# Interface variants of a minibinder against a bacterial secondary thiamine-phosphate synthase enzyme

The target was a bacterial secondary thiamine-phosphate synthase enzyme.

Target sequence: MNAFLKELKFPSTKHTYIKDITGVVNKSIKKVGAKQGFVIINSKHTTLGVIVNEIAEPNLLQDMIEHTLKHIPEDRRSTKVHKNYVHPTVDYKHRCQDNPYCNEIDEDYNAAAHIRALTFSHASVTLPVRNGKLELGKYQQVAIFEHDGRDGKGKNPIRQRTVQIWIYPANDFSVLS

Starting binder sequence: SNMTYAEVVDFVYAMPFSKEGLPEDAARAAALVPESAVDQDFGGYSDDELEQMTEDYPVTDPDAKLAAVMLAFREARR

Backbone model:
Amino acid sequence: MNAFLKELKFPSTKHTYIKDITGVVNKSIKKVGAKQGFVIINSKHTTLGVIVNEIAEPNLLQDMIEHTLKHIPEDRRSTKVHKNYVHPTVDYKHRCQDNPYCNEIDEDYNAAAHIRALTFSHASVTLPVRNGKLELGKYQQVAIFEHDGRDGKGKNPIRQRTVQIWIYPANDFSVLS
Amino acid sequence: SNMTYAEVVDFVYAMPFSKEGLPEDAARAAALVPESAVDQDFGGYSDDELEQMTEDYPVTDPDAKLAAVMLAFREARR
Repeated sequence: MNAFLKELKFPSTKHTYIKDITGVVNKSIKKVGAKQGFVIINSKHTTLGVIVNEIAEPNLLQDMIEHTLKHIPEDRRSTKVHKNYVHPTVDYKHRCQDNPYCNEIDEDYNAAAHIRALTFSHASVTLPVRNGKLELGKYQQVAIFEHDGRDGKGKNPIRQRTVQIWIYPANDFSVLS
Repeated sequence: SNMTYAEVVDFVYAMPFSKEGLPEDAARAAALVPESAVDQDFGGYSDDELEQMTEDYPVTDPDAKLAAVMLAFREARR
């Protein structure tokens, strides 16, 4: 079985957002000439998820983002720009404070971002390939879901993100009747 | 002007780019972005990585726009 790997690199400059990657995935499938098979879309980051949803509807995207922040808001000690989404009384066990490998200048009390990524997204998704493209329903797109982006101000460096597209072409294909 | 990196991102994102004019559009955008924003680049991506972003994403994608603008910045300062 031959496999192909495409790595997508991008800066994560907003704290929370969803980026449609359907077109880039389909472009990668076309480039390798895969007609049938499957892909694995894999996030290499604990606070960056992968989802399949209706990404082309901006009001729904806003609803999804706001829902995740409302239900798992930031630690009250967070210095991030989410005034309306900071829990007034929650102090997660901050890993940096208890972890000797954590940089103490990392003001990022980001346990909530880990939990949002775990709760509202997947670390990877597997999607079929048919007729040279992702086998998606009319209202489905595949996207990354950033839960802990950084704006580059002060000691808050921009996150460098990597998402992998593993492409596994099928040798033979039949549709069962 | 004292634009923050986030304001530069929003400014570049709002500019109309076309696939046919991408290098010229990026050069025009780069000329309008203040030098104070230069040190807040894409986390030190190489020129090859920035070029790959401009090829991977559609011209309307903010990452393609920012990559093209950063390449134009680097070219102007060479």

All structures and binding effects described here were predicted by computation, and none was measured.

## Binder residues around target Phe10 and Lys19

Introducing D63V into the starting binder gave tighter predicted binding. Binder Asp63, in helix 5, had formed a salt bridge with target Lys19, whereas valine only grazed target Lys9, Phe10 and Lys19. Elsewhere, binder Asp41 settled against target Pro11 and Thr13, while binder Thr4 and Tyr5 left target Lys153 and Ile158, respectively. A nonpolar side chain may suit the neighborhood of target Phe10, although such light contacts hardly explained the gain. This mutant became the incumbent, the design on which further replacements were made.

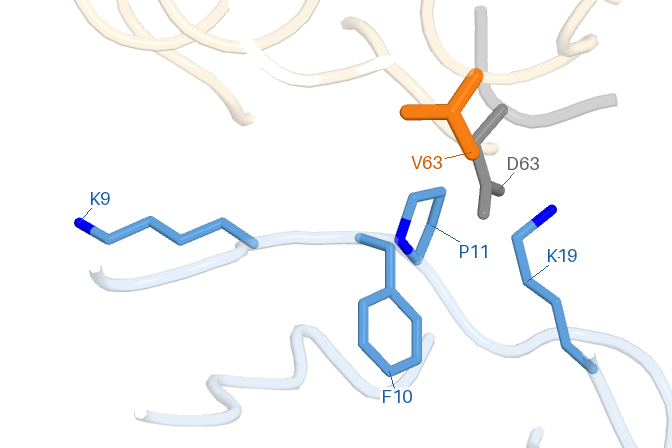
D63V beside target Lys9, Phe10, Pro11 and Lys19, with the old side chain gray, the new one orange and target residues blue. The close-ups each come from a single predicted structure, whose polar contacts are dashed; the text follows the consensus of the predictions, so the two can differ.

Y45F rendered the binder far less potent than the incumbent in the prediction. Binder Tyr45, a loop residue, had rested against target Pro11 and Gln160 and hydrogen-bonded to the backbone of target Phe10. The mutant could not be placed reliably on the target. Since phenylalanine lacks only the hydroxyl, that group appeared important, though its role could not be traced to a particular bond. Tyr45 was retained.

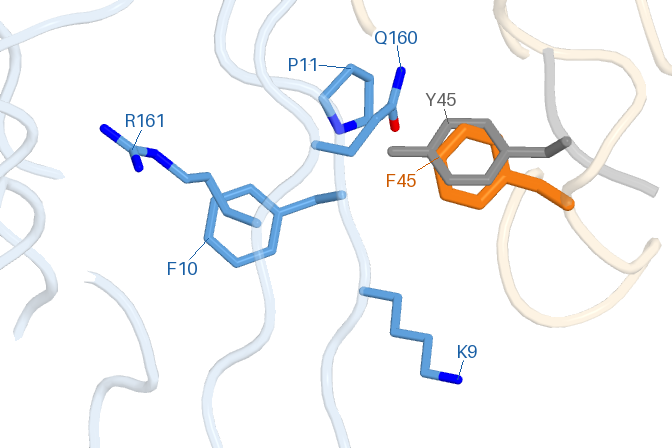
Y45F with target Lys9, Phe10, Pro11, Gln160 and Arg161.

In another binder loop, Y57M lowered computed binding. The tyrosine had lain against target Lys19 and Val24 and made a hydrogen bond to the backbone of target Lys9. No dependable pose emerged with methionine, whose flexible chain may be a poor substitute for a flat, rigid ring. The incumbent stood.

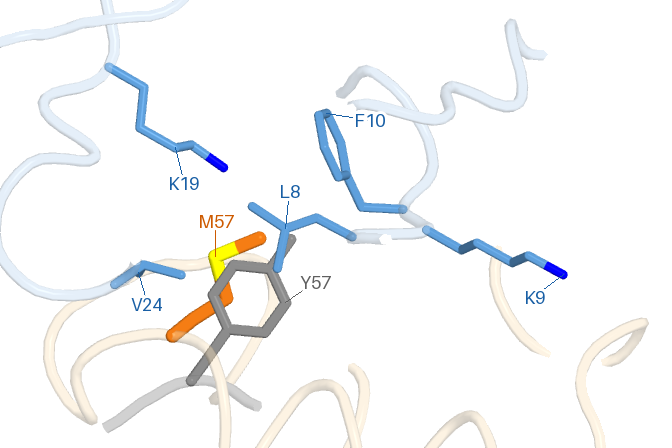
Y57M with target Leu8, Lys9, Phe10, Lys19 and Val24.

Owing to Y13E+Y57F, the modelled complex strengthened greatly. Binder Tyr13, in helix 1, had made no lasting contact, but glutamate formed a salt bridge with target Lys14. Binder Phe57 gave up the tyrosine's hydrogen bond and lay against target Phe10 and Lys19. The pose shifted, bringing binder Val9 and Phe42 onto target Thr13 and binder Tyr5 onto target Asp151, while binder Tyr45 lost its bond to the target Phe10 backbone. The new charge pair and the ring-to-ring contact were both plausible contributors, but their effects were not separated. Both replacements were carried forward.

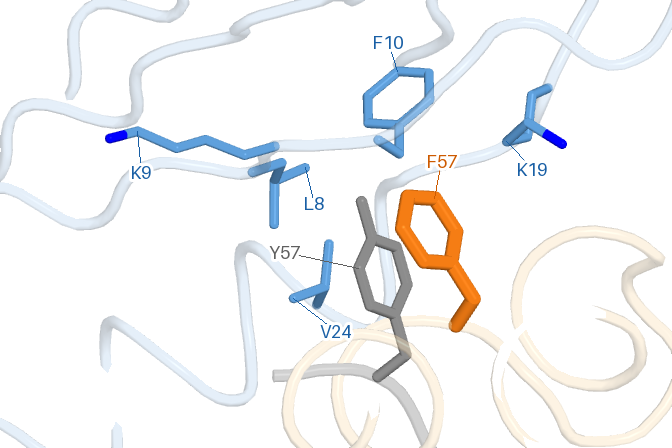
Y57F with target Leu8, Lys9, Phe10, Lys19 and Val24.

Per the model, S18D+Q52E+F57W probably impaired recognition of the target. Binder loop position 18 remained without a stable partner, while Glu52 in binder helix 4 turned a glancing contact with target Lys6 into a salt bridge. Binder Trp57 reached beyond target Phe10 and Lys19 to Leu8, Ile21 and Val24. However, binder Tyr5 left target Asp151, and binder Phe42 left target Thr13. The larger ring may have disturbed the fit elsewhere, although no replacement could be blamed individually. None was kept.

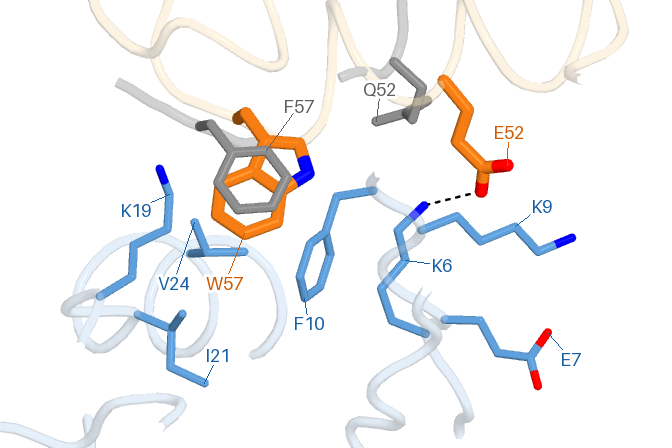
Q52E+F57W with target Lys6, Phe10, Lys19, Ile21 and Val24.

## Contacts with the target loops at Thr13 and Ile158 and the adjoining strands

When Q40E+D41G+V63I was introduced, predicted binding tightened. In binder helix 3, Glu40 remained peripheral, as the glutamine had been. Binder Gly41 surrendered the aspartate's contacts with target Pro11 and Ile158 but made a backbone hydrogen bond to target Gln160. Binder Ile63 touched target Lys19 as well as Phe10, against which the valine had by then settled. Binder Tyr5 also gained a bond to the backbone of target Ser12 and regained target Ile158. A closer backbone approach or fuller nonpolar packing could each have helped, and the triple mutant became the incumbent.

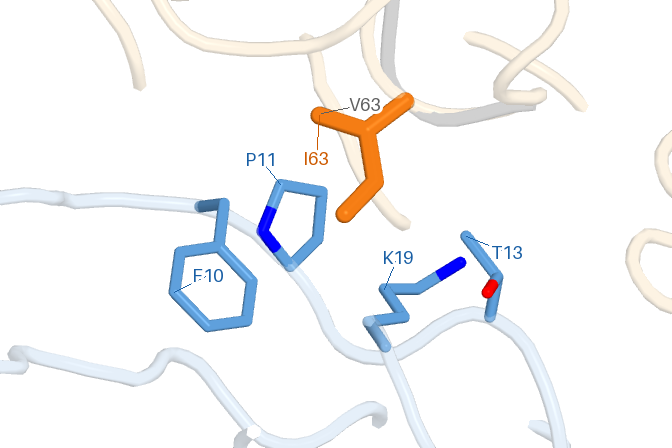
V63I with target Phe10, Pro11, Thr13 and Lys19.

Y5A+I63V made the binder less potent in the model. Alanine in binder helix 1 merely brushed target Asp151 and Ile158, whereas the tyrosine had covered target Thr13 and Ile158 and bonded to the Ser12 backbone. Binder Val63 kept target Phe10 but fell short of Lys19. The bond from binder Tyr45 to the target Phe10 backbone, present again in the incumbent, also disappeared. Both side chains had shrunk, so either could have cost buried surface. The mutant was set aside.

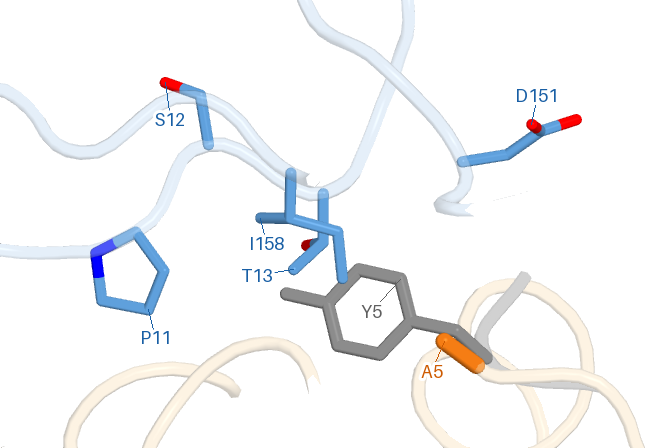
Y5A with target Pro11, Ser12, Thr13, Asp151 and Ile158.

The pair V9F+F57W lowered predicted binding. Binder Phe9, in helix 1, met target Thr13 just as valine had, and binder Trp57 again extended from target Phe10 across Leu8, Lys19, Ile21 and Val24. Binder Glu49 gained a salt bridge with target Lys9, but binder Glu13 parted from target Lys14, and binder Gly41 from target Gln160. Added bulk may have traded these polar contacts for local packing. Tryptophan at binder position 57 was again suspect, though not tested alone, and the incumbent was unchanged.

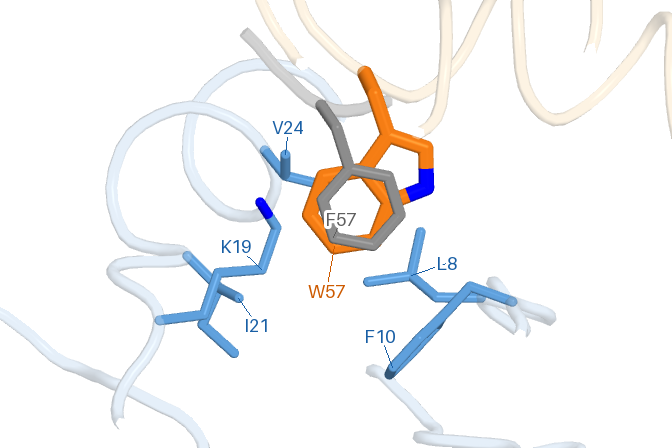
F57W with target Leu8, Phe10, Lys19, Ile21 and Val24.

## Binder helix 3 against target Pro11 and Gln160

With F42W, the computed complex stayed about as strong as before. Either ring in binder helix 3 lay on target Pro11, consistent with the general tendency of aromatic faces to pair with proline. The larger ring found no further partner, and binder Tyr45 lost its contact with target Lys9 and its bond to the Phe10 backbone without evident net cost. The binder kept Phe42.

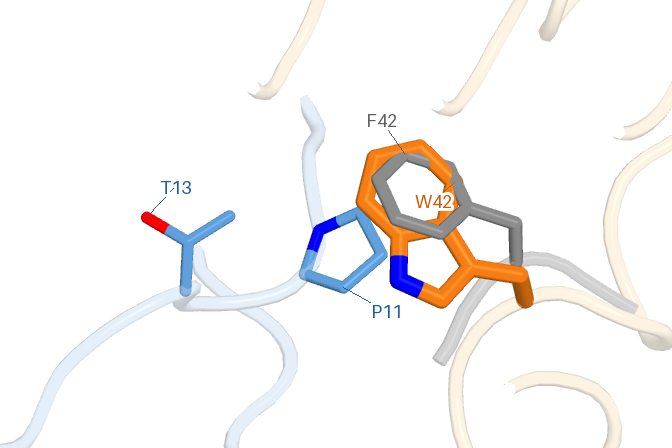
F42W with target Pro11 and Thr13.

According to the model, G41A+E51L probably left recognition of the target intact. Binder Ala41 preserved the backbone hydrogen bond to target Gln160 and added contacts with target Pro11 and Ile158, while binder Tyr45 lost its bond to target Phe10. Position 51, in binder helix 4, had no persistent target contact as either glutamate or leucine. Neither replacement was adopted.

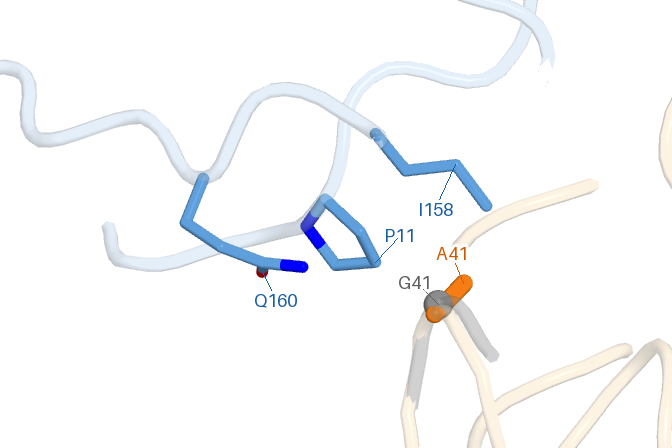
G41A, from the double mutant, with target Pro11, Ile158 and Gln160.

On introduction of E40A, predicted binding held steady. Glutamate and alanine alike only skimmed target Ile158 and Gln160, and no other contact changed. The charge at binder position 40 therefore seemed dispensable, suggesting that the earlier gain from Q40E+D41G+V63I owed more to the other replacements. Glu40 remained in the incumbent.

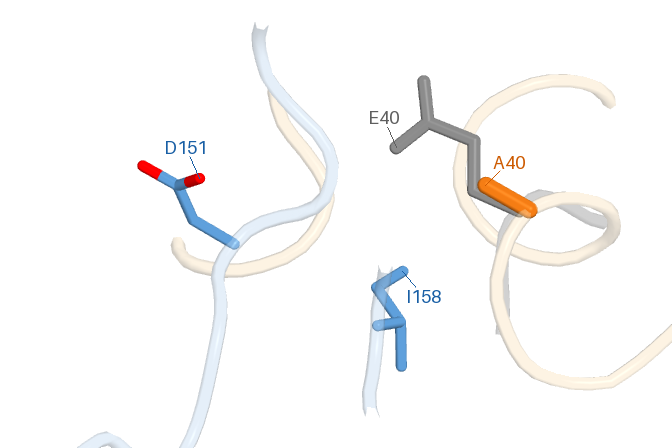
E40A with target Asp151 and Ile158.

G41A alone rendered the binder neither more nor less potent in the prediction. Alanine again touched target Pro11 and Ile158 and kept the bond to target Gln160, as expected for an interaction made by the main chain. The added packing may have been offset by the loss of the bond between binder Tyr45 and target Phe10, or both changes may have been minor. Glycine was retained.

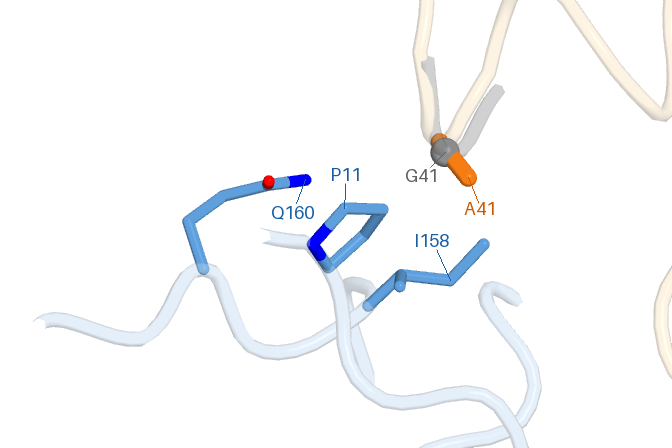
G41A alone, with target Pro11, Ile158 and Gln160.

The combination G41A+Q52E kept modelled binding steady. Binder Ala41 reproduced the contact changes it had caused alone. Binder Glu52, like the glutamine, barely reached target Lys6, and the salt bridge seen in S18D+Q52E+F57W did not form. Placing an acid near a lysine was apparently not enough to secure a useful pairing. The incumbent stayed in place.

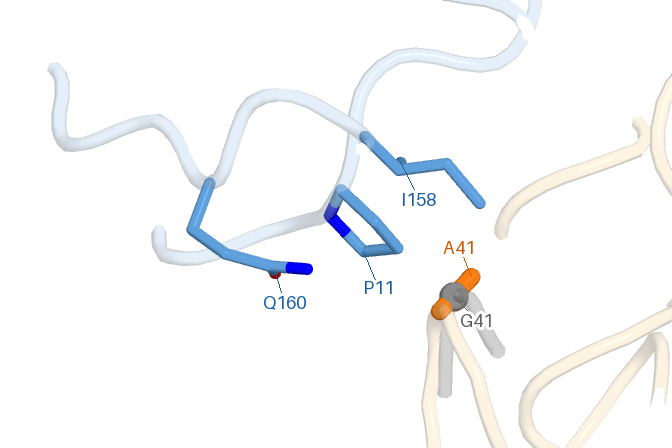
G41A, from the mutant that also carried Q52E, with target Pro11, Ile158 and Gln160.

## Binder helix 4 and its neighbors along target Lys6 to Pro11

As a result of F42W+Y45A+D56W, the predicted complex weakened greatly. Binder Tyr45 had spanned target Lys9, Phe10, Pro11 and Gln160, with hydrogen bonds to the Phe10 backbone and to Gln160, and alanine maintained none of this. In helix 4, binder Trp56 exchanged the aspartate's salt bridge to target Lys6, and its contacts with Leu8 and Val24, for packing against target Lys6, Lys27, Ser28 and Lys31. Binder Trp42 touched target Phe10 as well as Pro11. Because F42W alone had been neutral, the loss more likely arose at binder position 45, 56 or both. The mutant was discarded.

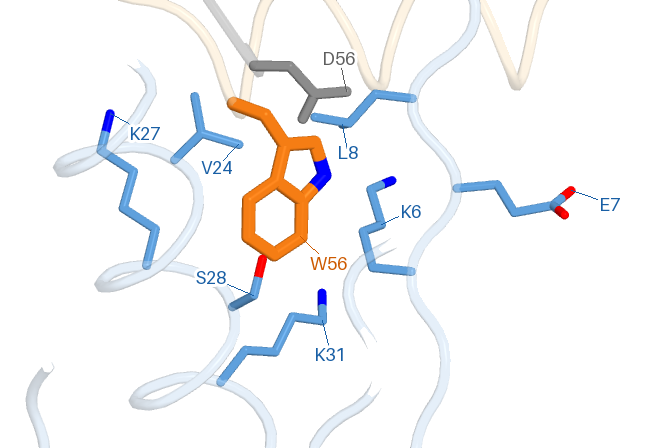
D56W with target Lys6, Leu8, Val24, Lys27, Ser28 and Lys31.

Per the model, M53D+D56V+D61Q probably impaired recognition severely. In the incumbent, binder Met53 of helix 4 covered target Phe10 and Pro11, while binder Asp56 and the loop residue Asp61 formed salt bridges with target Lys6 and Lys19, respectively. The mutant yielded no trustworthy pose, so its contacts were unknown. Putting a charge against a nonpolar patch and removing the acids that faced lysines were both plausible causes. None of the replacements was carried forward.

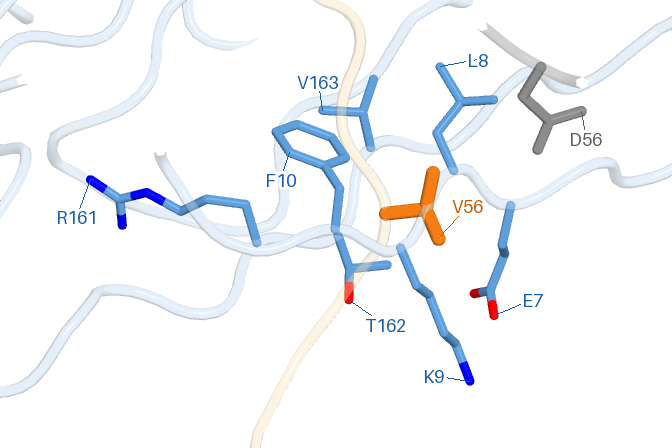
D56V, with the mutant laid onto the incumbent's pose, beside target Glu7, Leu8, Lys9, Phe10 and Val163.

Introducing F42A+D56W gave far looser predicted binding. Binder Ala42 no longer reached target Pro11. Binder Trp56 lay against target Lys6, Leu8, Ile21 and Val24 but could not reproduce the aspartate's salt bridge. New contacts from binder Glu49 to target Lys9 and from binder Phe57 to target Leu8 did not compensate. Loss of the ring, exchange of the acid for a bulky group, or both may have been responsible, and the incumbent was kept.

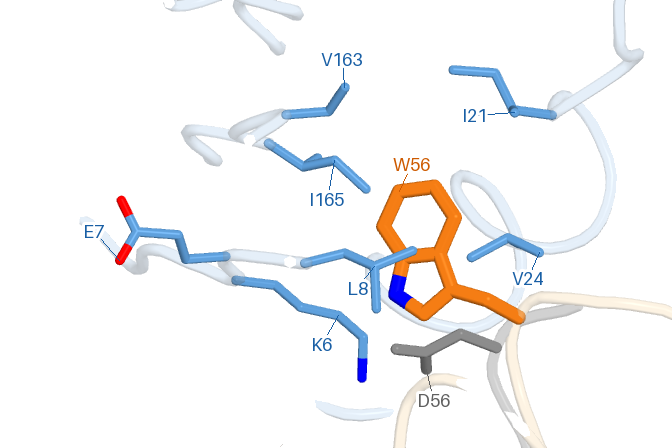
D56W with target Lys6, Leu8, Ile21, Val24, Val163 and Ile165.

## The interface as a whole

The best design was the incumbent established by Q40E+D41G+V63I. It differed from the start by Y13E+Q40E+D41G+Y57F+D63I and was predicted to bind far better, with a confidently modelled interface.

Final binder sequence: SNMTYAEVVDFVEAMPFSKEGLPEDAARAAALVPESAVDEGFGGYSDDELEQMTEDFPVTDPIAKLAAVMLAFREARR

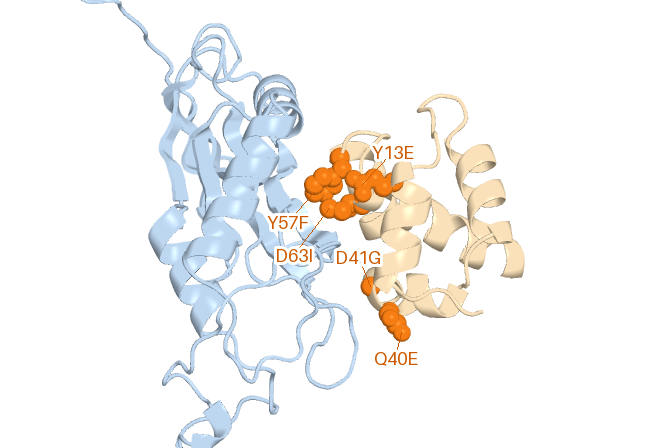
The whole final complex, with the target pale blue, the binder pale orange and side chains that differ from the start as orange spheres.

The predictions favored a binder that covered target Phe10 and Pro11 with aromatic and nonpolar side chains. The clearest preferences, from single replacements, were tyrosine over phenylalanine at binder position 45, an aromatic residue over methionine at 57, and a branched nonpolar residue over aspartate at 63. The best combination used binder Phe57 and Ile63, together with Met53 and a ring at position 42, where phenylalanine and tryptophan served about equally.

Around this patch, the favored design set binder Glu13, Asp56 and Asp61 against target Lys14, Lys6 and Lys19, respectively, and binder Tyr5 against target Ser12, Thr13 and Ile158. Support for these residues came only from combined replacements. Glycine or alanine at binder position 41 allowed the backbone bond to target Gln160, while binder positions 40, 51 and 52 tolerated change.

The predictions disfavored removing the hydroxyl of binder Tyr45. They also disfavored combinations that cut the rings at binder positions 5, 42 or 45 down to alanine, put tryptophan at 56 or 57, or charged position 53 while removing the nearby acids. Side chains that fitted the existing pose generally fared better in the model than bulkier ones that touched more of the target.